The target is a STAS domain-containing protein from Paracoccus: MHALPLPETFDRKAVSAFARTLLDHRGADAVLDASGVARMGTLAVELLIAARKQWQADGKTLSIRDASDPFLTTIQAVGASVQLLQTGGPA

The starting binder is an antibody Fv: VH: QVQLVQSGAEVKKPGASVKVSCKASGYTFTDSDIHWVRQAPGQGLEWMGRIYVKIDKIKYAPRLQDRVTMTRDTSTSTVYMELSSLRSEDTAVYYCARELASHPFGMDVWGQGTTVTVSS VL: DVVMTQSPLSLPVTLGQPASISCKSSQSLDHAFVTDNLNWFQQRPGQSPRRLIYKVSDRDSGVPDRFSGSGSGTDFTLKISRVEAEDVGVYYCMQSLQIPRTFGQGTRLEIK

Modelled complex:
């Protein structure tokens, strides 16, 4: 398995396309490369939260590495937390 | 046994280019990223970039991106790093290092290093 | 860039005594999607770096249990419970939170 690059412009259209890419990789551990993200909005954060929950339900690991500054800034601005996205938000 | 074997030492003049090779063996080459890290004499480690071998996708350190090129040849299980417009401060040992896509938690196997000396 | 600051830069230790190396990052390494962002490497004299610890606290294969890693946020520590002669070398922390990956300056461990 290899790292899946997140879109450079992670807007509504890219969110829809990347959701399909994620579905194609279900059933196995996945690693997302966040180094190319230049812009992202709240829909992208929602997709990633939903994906983490789905991978957790599948009994698989979803991880992200090498984040860009815009990626980190957006995550902080929309209030996402390490607990919510990594090992488990509220059960 | 998993191994990364690098090409031999190079002596270059300022303004030239150098191309260092790194041949992987003992594992499935396309299951990894290859990083390049350099170490100037008596100094610490500087990350230069990485190549995703399977998809031929690269990220360079921004400070070097205008001068560094990374490529790979899956038929020989080899990656290359080329650094152009060499300066005396590019004198360093250049390492290649593997990071497994399935365990992306740092570089687990390192090459022996290639000394590049840039002198006038 | 995330700046990694190690202390001490030089660490003379008596054989059999404990050693502790600090690594501090210029920003928190605990973020929503990027976890387990800190590695430790050992570079023995004349050798390539070797991964020692990954995911903050997990020992790599073949690393003795006298090595342990800990920390979170901006503060990380590598400990050696009883220093042996083979532990001589330079130790580096590295963050993988963001590009470019960055290393601490290194801590040179020497036997007194």
């Amino acid at each position: 398995m290899h790292a899946l690059p997140l879109p450079e412009t992670f807007d509504r259209k890219a969110v829809s396309a990347f959701a399909r890419t994620l579905l194609d990789h279900r059933g196995a551990d996945a690693v997302l490369d966040a180094s190319g993200v230049a812009r992202m909005g709240t829909l992208a954060v929602e997709l990633l939260i939903a994906a983490r929950k789905q991978w957790q339900a599948d009994g698989k690991t979803l991880s992200i590495r090498d984040a860009s500054d815009p990626f980190l800034t957006t995550i902080q601005a929309v209030g996402a937390s390490v607990q919510l996205l990594q090992t488990g938000g509220p059960a | 046994q998993v191994q990364l074997v690098q090409s031999g030492a190079e002596v270059k003049k300022p303004g030239a280019s150098v191309k260092v090779s790194c041949k992987a063996s003992g594992y499935t080459f396309t299951d990894s990223d290859i990083h390049w890290v350099r170490q100037a004499p008596g100094q610490g480690l500087e990350w230069m970039g990485r190549i995703y071998v399977k998809i031929d996708k690269i990220k360079y350190a921004p400070r070097l991106q205008d001068r560094v090129t990374m490529t790979r040849d899956t038929s020989t299980s080899t990656v290359y790093m080329e650094l152009s417009s060499l300066r005396s401060e590019d004198t360093a040992v250049y390492y290649c290092a593997r990071e497994l896509a399935s365990h992306p938690f740092g570089m687990d196997v390192w090459g022996q290093g290639t000394t590049v000396t840039v002198s006038s | 860039d995330v700046v990694m600051t190690q202390s001490p830069l030089s660490l003379p230790v008596t054989l059999g005594q404990p050693a502790s190396i600090s690594c501090k990052s210029s920003q928190s390494l605990d973020h929503a999607f990027v976890t387990d962002n800190l590695n430790w490497f050992q570079q023995r004299p004349g050798q390539s770096p070797r991964r020692l610890i990954y995911k903050v606290s997990d020992r790599d294969s073949g690393v003795p249990d006298r090595f342990s890693g800990s920390g979170s946020g901006t503060d990380f520590t590598l400990k050696i419970s009883r220093v042996e002669a083979e532990d001589v070398g330079v130790y580096y922390c590295m963050q993988s939170l963001q590009i470019p990956r960055t290393f601490g300056q290194g801590t040179r461990l020497e036997i007194k």

The site has two sides. The heavy chain (HC) covers the target's N-terminus and the strands carrying V31, D33 and R65. The light chain (LC) meets the loop at D66 and A67 and a helical surface that includes L48, L72 and I75.

Binder residues are marked HC or LC, and unmarked residues belong to the target. Numbering runs sequentially along each chain, not by an antibody scheme. Every structure and every effect on binding here comes from a computer prediction of the interface, not a measurement. Each variant is compared with its parent, the best design so far.

## Variant 1: HC 52 and LC 99

Problem: What do HC Y52->N in CDR-H2 and LC I99->D in CDR-L3 do together?

Solution: They are expected to hurt badly, so the parent stays. There, HC Y52 touches A3 and R65 and hydrogen-bonds to D33, while LC I99 rests against D66. The variant cannot be placed reliably. An aspartate beside D66 may be repelled, but this pairing cannot separate the edits.

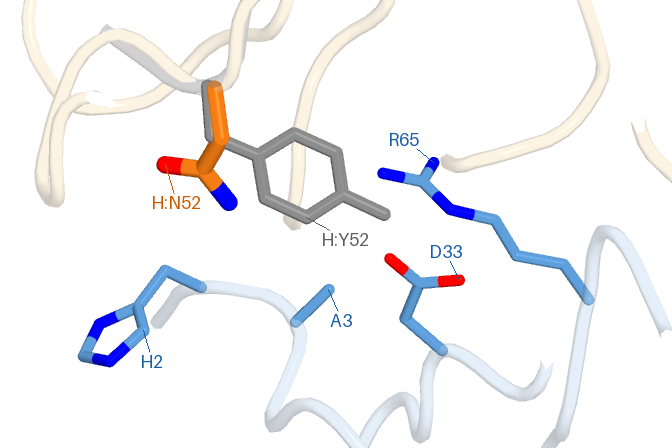
HC Y52->N overlaid on the parent's pose, with the old side chain gray, the new one orange, and target H2, A3, D33 and R65 blue. In every panel, a dashed line is a polar contact in that particular model; some don't hold up in repeat predictions, and the text doesn't count them.

## Variant 2: HC 102

Problem: How does HC S102->M in CDR-H3 fare?

Solution: It is expected to help and is carried forward. Serine only grazes M1, whereas methionine lies against M1, D29 and V31. The longer, nonpolar side chain probably covers surface that serine cannot reach.

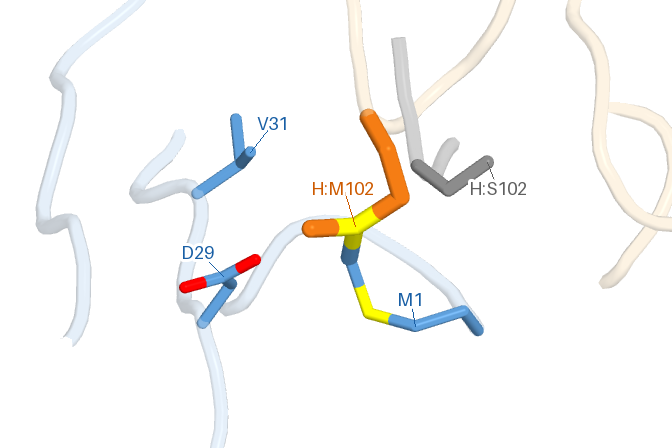
HC S102->M beside target M1, D29 and V31.

## Variant 3: HC 59 and LC 98

Problem: What about HC K59->Q in CDR-H2 with LC Q98->H in CDR-L3?

Solution: This pair is expected to hurt severely and is dropped. HC K59 only brushes S35, but LC Q98 touches L72 and hydrogen-bonds to D69 and the A67 backbone. The LC edit thus has more to disrupt, though no dependable pose supports that reading.

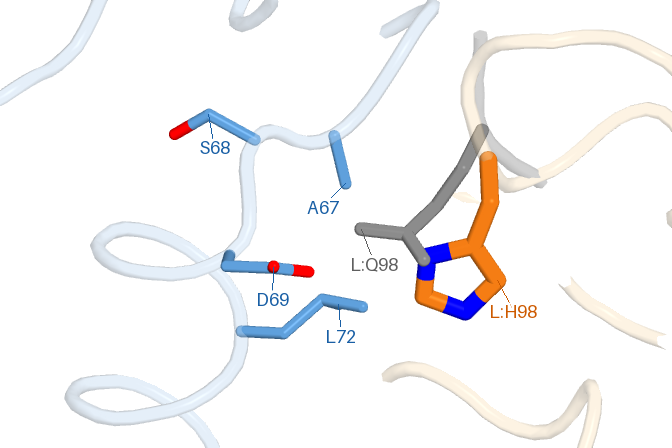
LC Q98->H overlaid on the parent's pose, near target A67, S68, D69 and L72.

## Variant 4: LC 33

Problem: What happens with LC F33->K in CDR-L1?

Solution: Little change is predicted, and the parent stays. Phenylalanine contacts L48, I49, R52, I64 and I75, while lysine scarcely reaches R52. The binder shifts, however, and new contacts may compensate: HC H103 hydrogen-bonds to D29, and HC F105 meets T61 and S63.

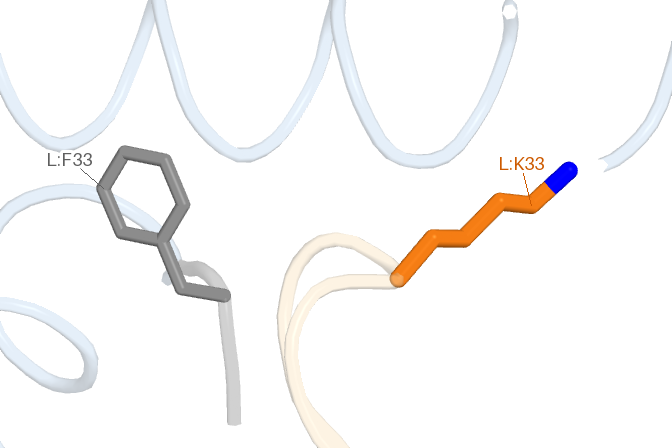
LC F33->K with the parent overlaid on the new pose and no target residue near enough to draw.

## Variant 5: LC 32

Problem: How does the neighboring edit LC A32->M compare?

Solution: Methionine is expected to help, giving a new parent. Alanine only skims I75 and V82, while methionine reaches I49 and V78, plausibly a good match for these nonpolar helix residues.

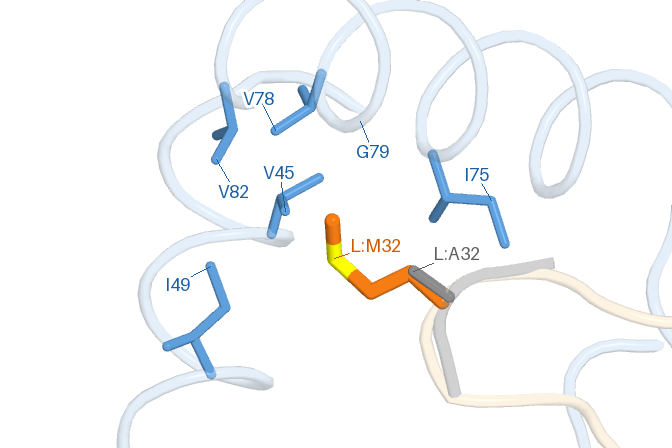
LC A32->M among target I49, I75, V78 and V82.

## Variant 6: LC 32 again

Problem: What does LC M32->G do?

Solution: Predicted binding holds about level, and LC M32 stays. Glycine makes no lasting contact, though LC V34 picks up F71. The contacts do not fully explain this tolerance, which argues against packing alone as the reason for the previous gain.

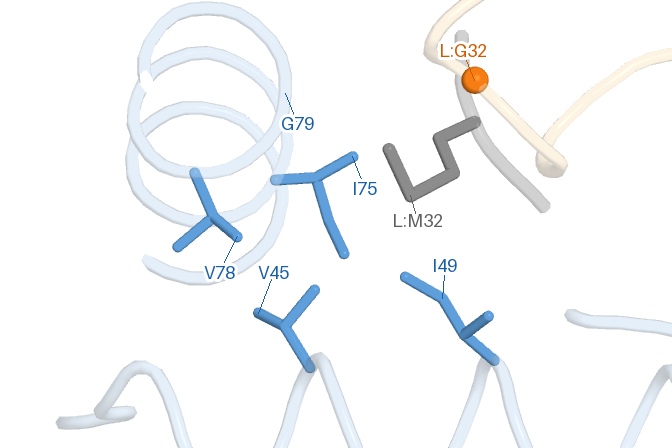
LC M32->G near target I49, I75 and V78.

## Variant 7: LC 31, 97 and 99

Problem: What follows from LC H31->Q in CDR-L1 plus LC L97->I and LC I99->S in CDR-L3?

Solution: The trio is expected to hurt greatly and is discarded. LC Q31 preserves the contacts with L72 and Q76. LC I97 loses L72, and LC S99 trades packing against D66 for a backbone bond to A67. That points toward CDR-L3 without isolating either edit.

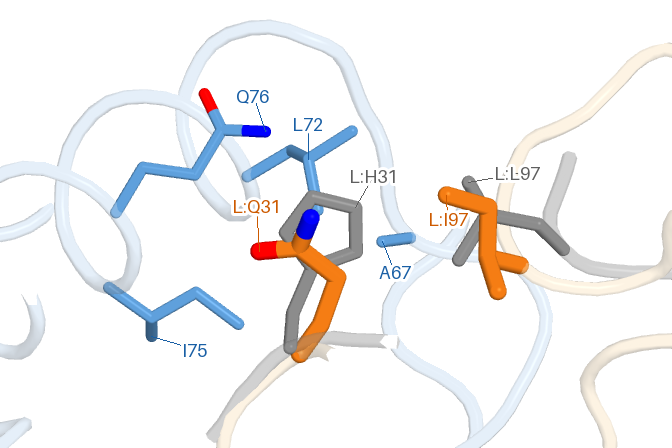
LC H31->Q and LC L97->I with target A67, L72, I75 and Q76.

## Variant 8: LC 97

Problem: What does LC L97->G do by itself?

Solution: It is expected to hurt, so leucine stays. Glycine keeps the backbone bond to A67 and adds one to D66, but gives up L72. Next door, LC Q98 loses both hydrogen bonds. Leucine may both cover L72 and steady the loop.

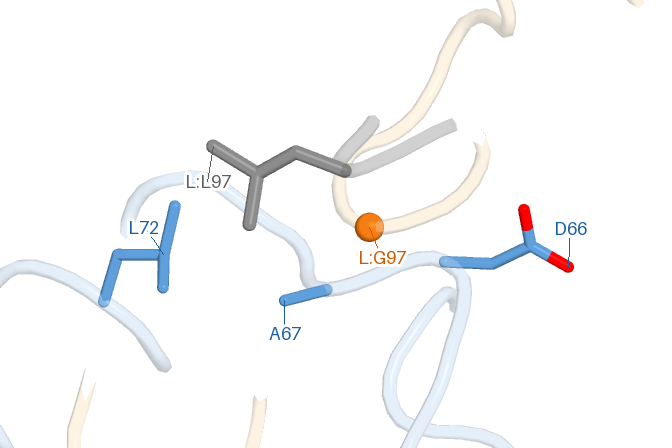
LC L97->G beside target D66, A67 and L72.

## Variant 9: LC 33, 97 and 98

Problem: How do LC F33->I, LC L97->T and LC Q98->Y fare together?

Solution: They are expected to hurt a great deal, and none is kept. LC I33 still sits against the helical patch, but LC T97 loses L72, and LC Y98 lacks glutamine's bonds to A67 and D69. CDR-L3 is again the likely, though unproven, cause.

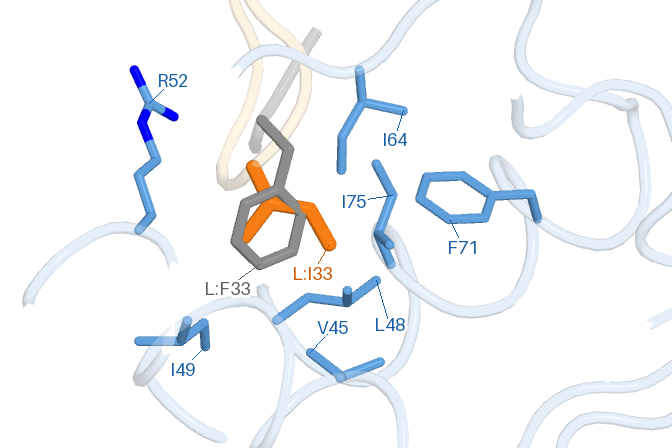
LC F33->I among target L48, I49, I64, F71 and I75.

## Variant 10: LC 98

Problem: What is the effect of LC Q98->I alone?

Solution: This one edit is expected to hurt badly, so the parent stands. Isoleucine touches A67, S68, D69 and L72, but its side chain cannot hydrogen-bond to A67 or D69. LC H31 also loses its bond to Q76. Extra packing seems a poor substitute for glutamine's amide.

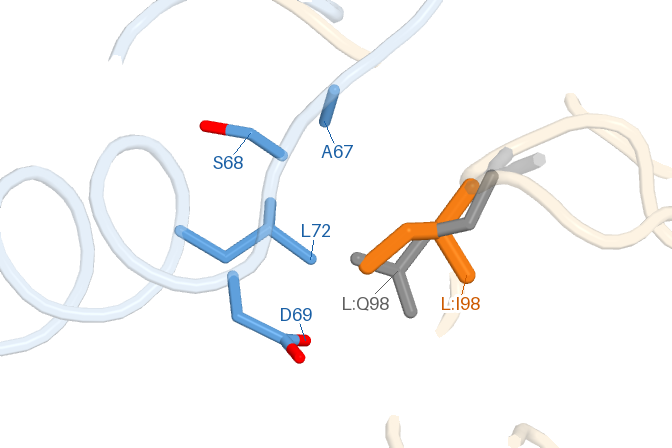
LC Q98->I against target A67, S68, D69 and L72.

## Variant 11: HC 52 and LC 33

Problem: What if HC Y52->N is paired with LC F33->L?

Solution: Together they are expected to help, and both are carried forward. HC Y52 only grazes R65 in this parent, and HC N52 lightly touches H2 and A3. LC L33 keeps L48, I49 and R52, sheds V45, I64 and I75, and bonds to R52 through its backbone. Elsewhere, HC D31 and HC K59 gain bonds to the backbones of M1 and S35. This variant alone cannot assign credit.

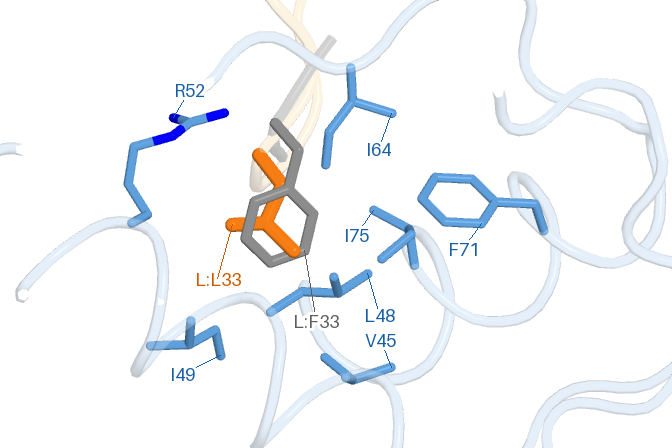
LC F33->L among target V45, L48, I49, R52, I64 and I75.

## Variant 12: HC 101

Problem: What does HC A101->V in CDR-H3 change?

Solution: The predicted effect is about neutral, so alanine stays. Valine adds M1 to the existing H2 contact, but HC D31 loses its bond to M1 and HC K54 leaves H2. The gains and losses may cancel.

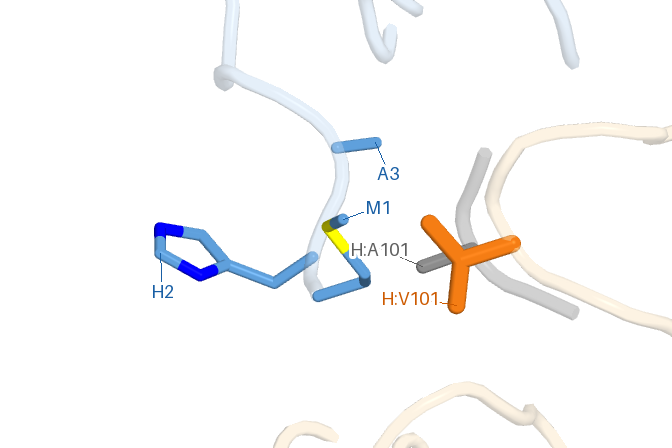
HC A101->V beside target M1, H2 and A3.

## Variant 13: LC 99

Problem: How does LC I99->H do on its own?

Solution: Histidine is expected to hurt severely and is rejected. Packing moves from D66 to S35, and a backbone bond to A67 appears. Isoleucine's fit against D66 seems to matter more than that added bond.

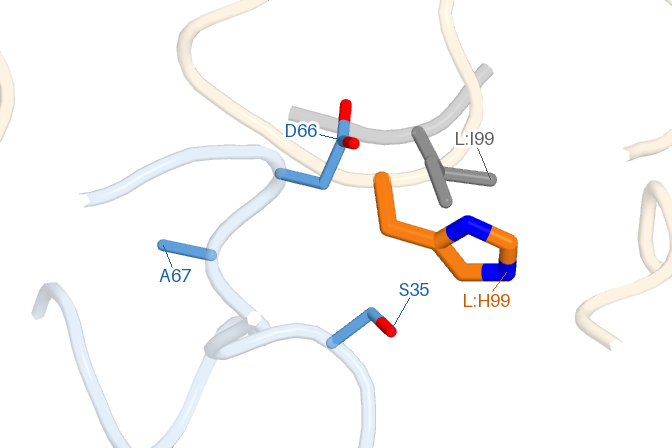
LC I99->H with target S35, D66 and A67.

## Variant 14: HC 104 and LC 99

Problem: What about HC P104->Y in CDR-H3 with LC I99->R?

Solution: The parent stays, as these edits are expected to hurt greatly. HC P104 had rested on V31 and LC I99 on D66, and the variant has no trustworthy pose. Arginine could in principle pair with D66, but either bulky replacement may fit poorly.

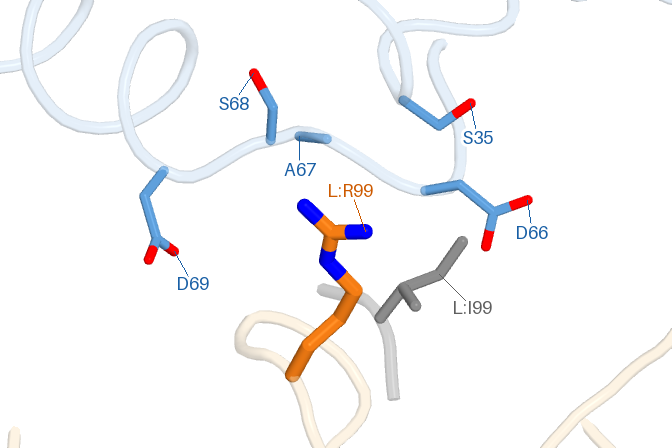
LC I99->R near target S35, D66, A67 and D69.

## Variant 15: HC 50 and LC 31

Problem: What comes of HC R50->S in CDR-H2 with LC H31->V?

Solution: The combination is expected to hurt and is set aside. Serine removes a positive charge near R65, but also the salt bridges to D33 and D66. LC V31 keeps L72 and loses Q76. Nearby HC lysines take over those bridges, yet HC D33 and HC E99 both lose theirs to R65. Either edit could be responsible.

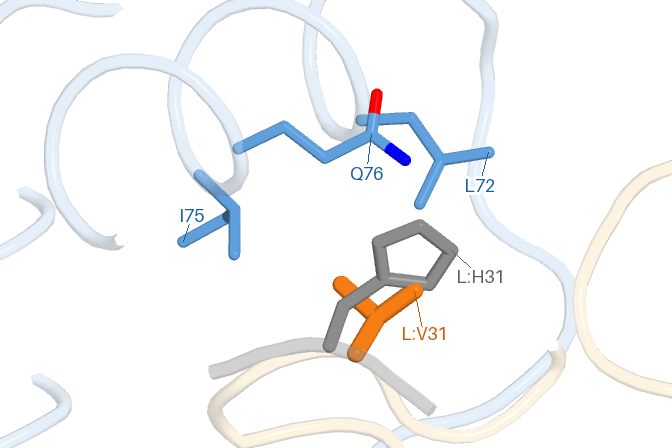
LC H31->V beside target L72, I75 and Q76.

## Variant 16: LC 33 again

Problem: What happens on reverting with LC L33->F?

Solution: No real difference is expected, and leucine stays. Phenylalanine regains I64 and I75 but lacks the backbone bond to R52. This tie suggests that HC Y52->N supplies much of variant 11's gain, although its light contacts do not show why.

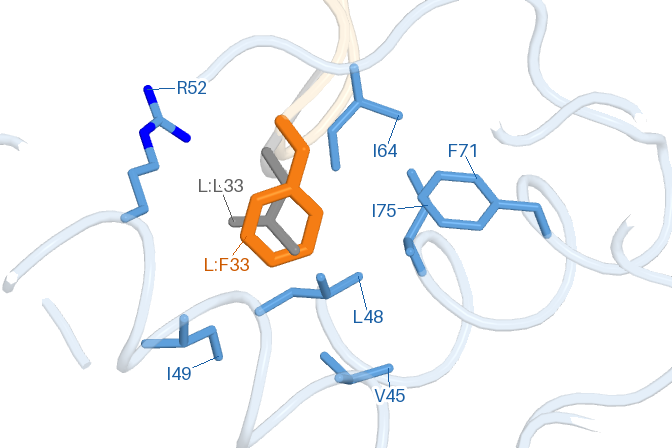
LC L33->F among target L48, I49, R52, I64 and I75.

## Variant 17: HC 101, HC 105 and LC 32

Problem: How do HC A101->V and HC F105->Y in CDR-H3 combine with LC M32->L?

Solution: The set is expected to help, and all three are kept. HC Y105 hydrogen-bonds to S63, which phenylalanine only brushes. HC V101 adds M1, and LC L32 keeps V78 and G79 while losing I75. HC T30 and HC N52 also gain bonds to the M1 backbone. Tyrosine's hydroxyl is a plausible contributor, but only the valine edit has been tried alone, with a neutral result.

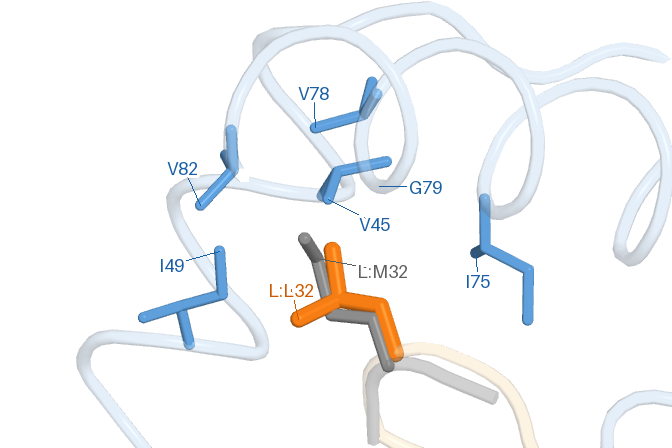
LC M32->L near target I75, V78 and G79.

## What the target wants

Variant 17 is the best design overall, with a confidently modelled interface and far better predicted binding than the start: VH: QVQLVQSGAEVKKPGASVKVSCKASGYTFTDSDIHWVRQAPGQGLEWMGRINVKIDKIKYAPRLQDRVTMTRDTSTSTVYMELSSLRSEDTAVYYCARELVMHPYGMDVWGQGTTVTVSS VL: DVVMTQSPLSLPVTLGQPASISCKSSQSLDHLLVTDNLNWFQQRPGQSPRRLIYKVSDRDSGVPDRFSGSGSGTDFTLKISRVEAEDVGVYYCMQSLQIPRTFGQGTRLEIK

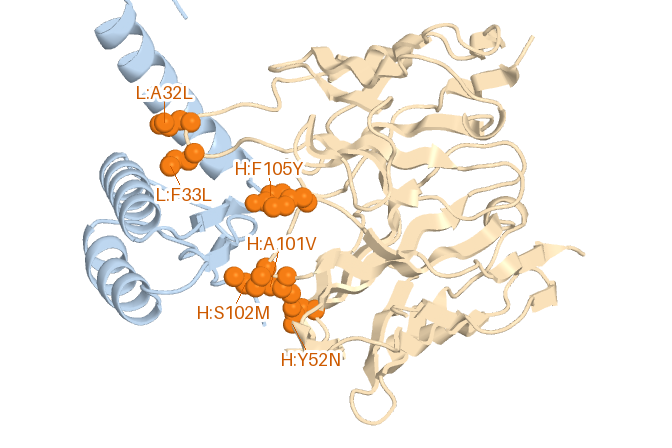
The final complex, with the target pale blue, the binder pale orange, and side chains that differ from the start as orange spheres.

Relative to the start, it carries HC Y52->N, HC A101->V, HC S102->M, HC F105->Y, LC A32->L and LC F33->L.

Above all, the predictions favor an intact CDR-L3: leucine at LC 97 against L72, glutamine at LC 98 bonding to A67 and D69, and isoleucine at LC 99 against D66. They also appear to favor keeping the charge network, with HC D33 and HC E99 facing R65, and HC R50 and LC R101 facing D66.

Near the N-terminus and strands, they favor a long nonpolar methionine at HC 102. Asparagine at HC 52 and tyrosine at HC 105 look useful too, on less direct evidence. LC 32 and LC 33 are forgiving: leucines suit the helical patch, but very different side chains are tolerated.

The main things to avoid are removing the LC 97 side chain, trading the hydrogen bonds of LC Q98 for packing, and putting polar or charged residues at LC 99.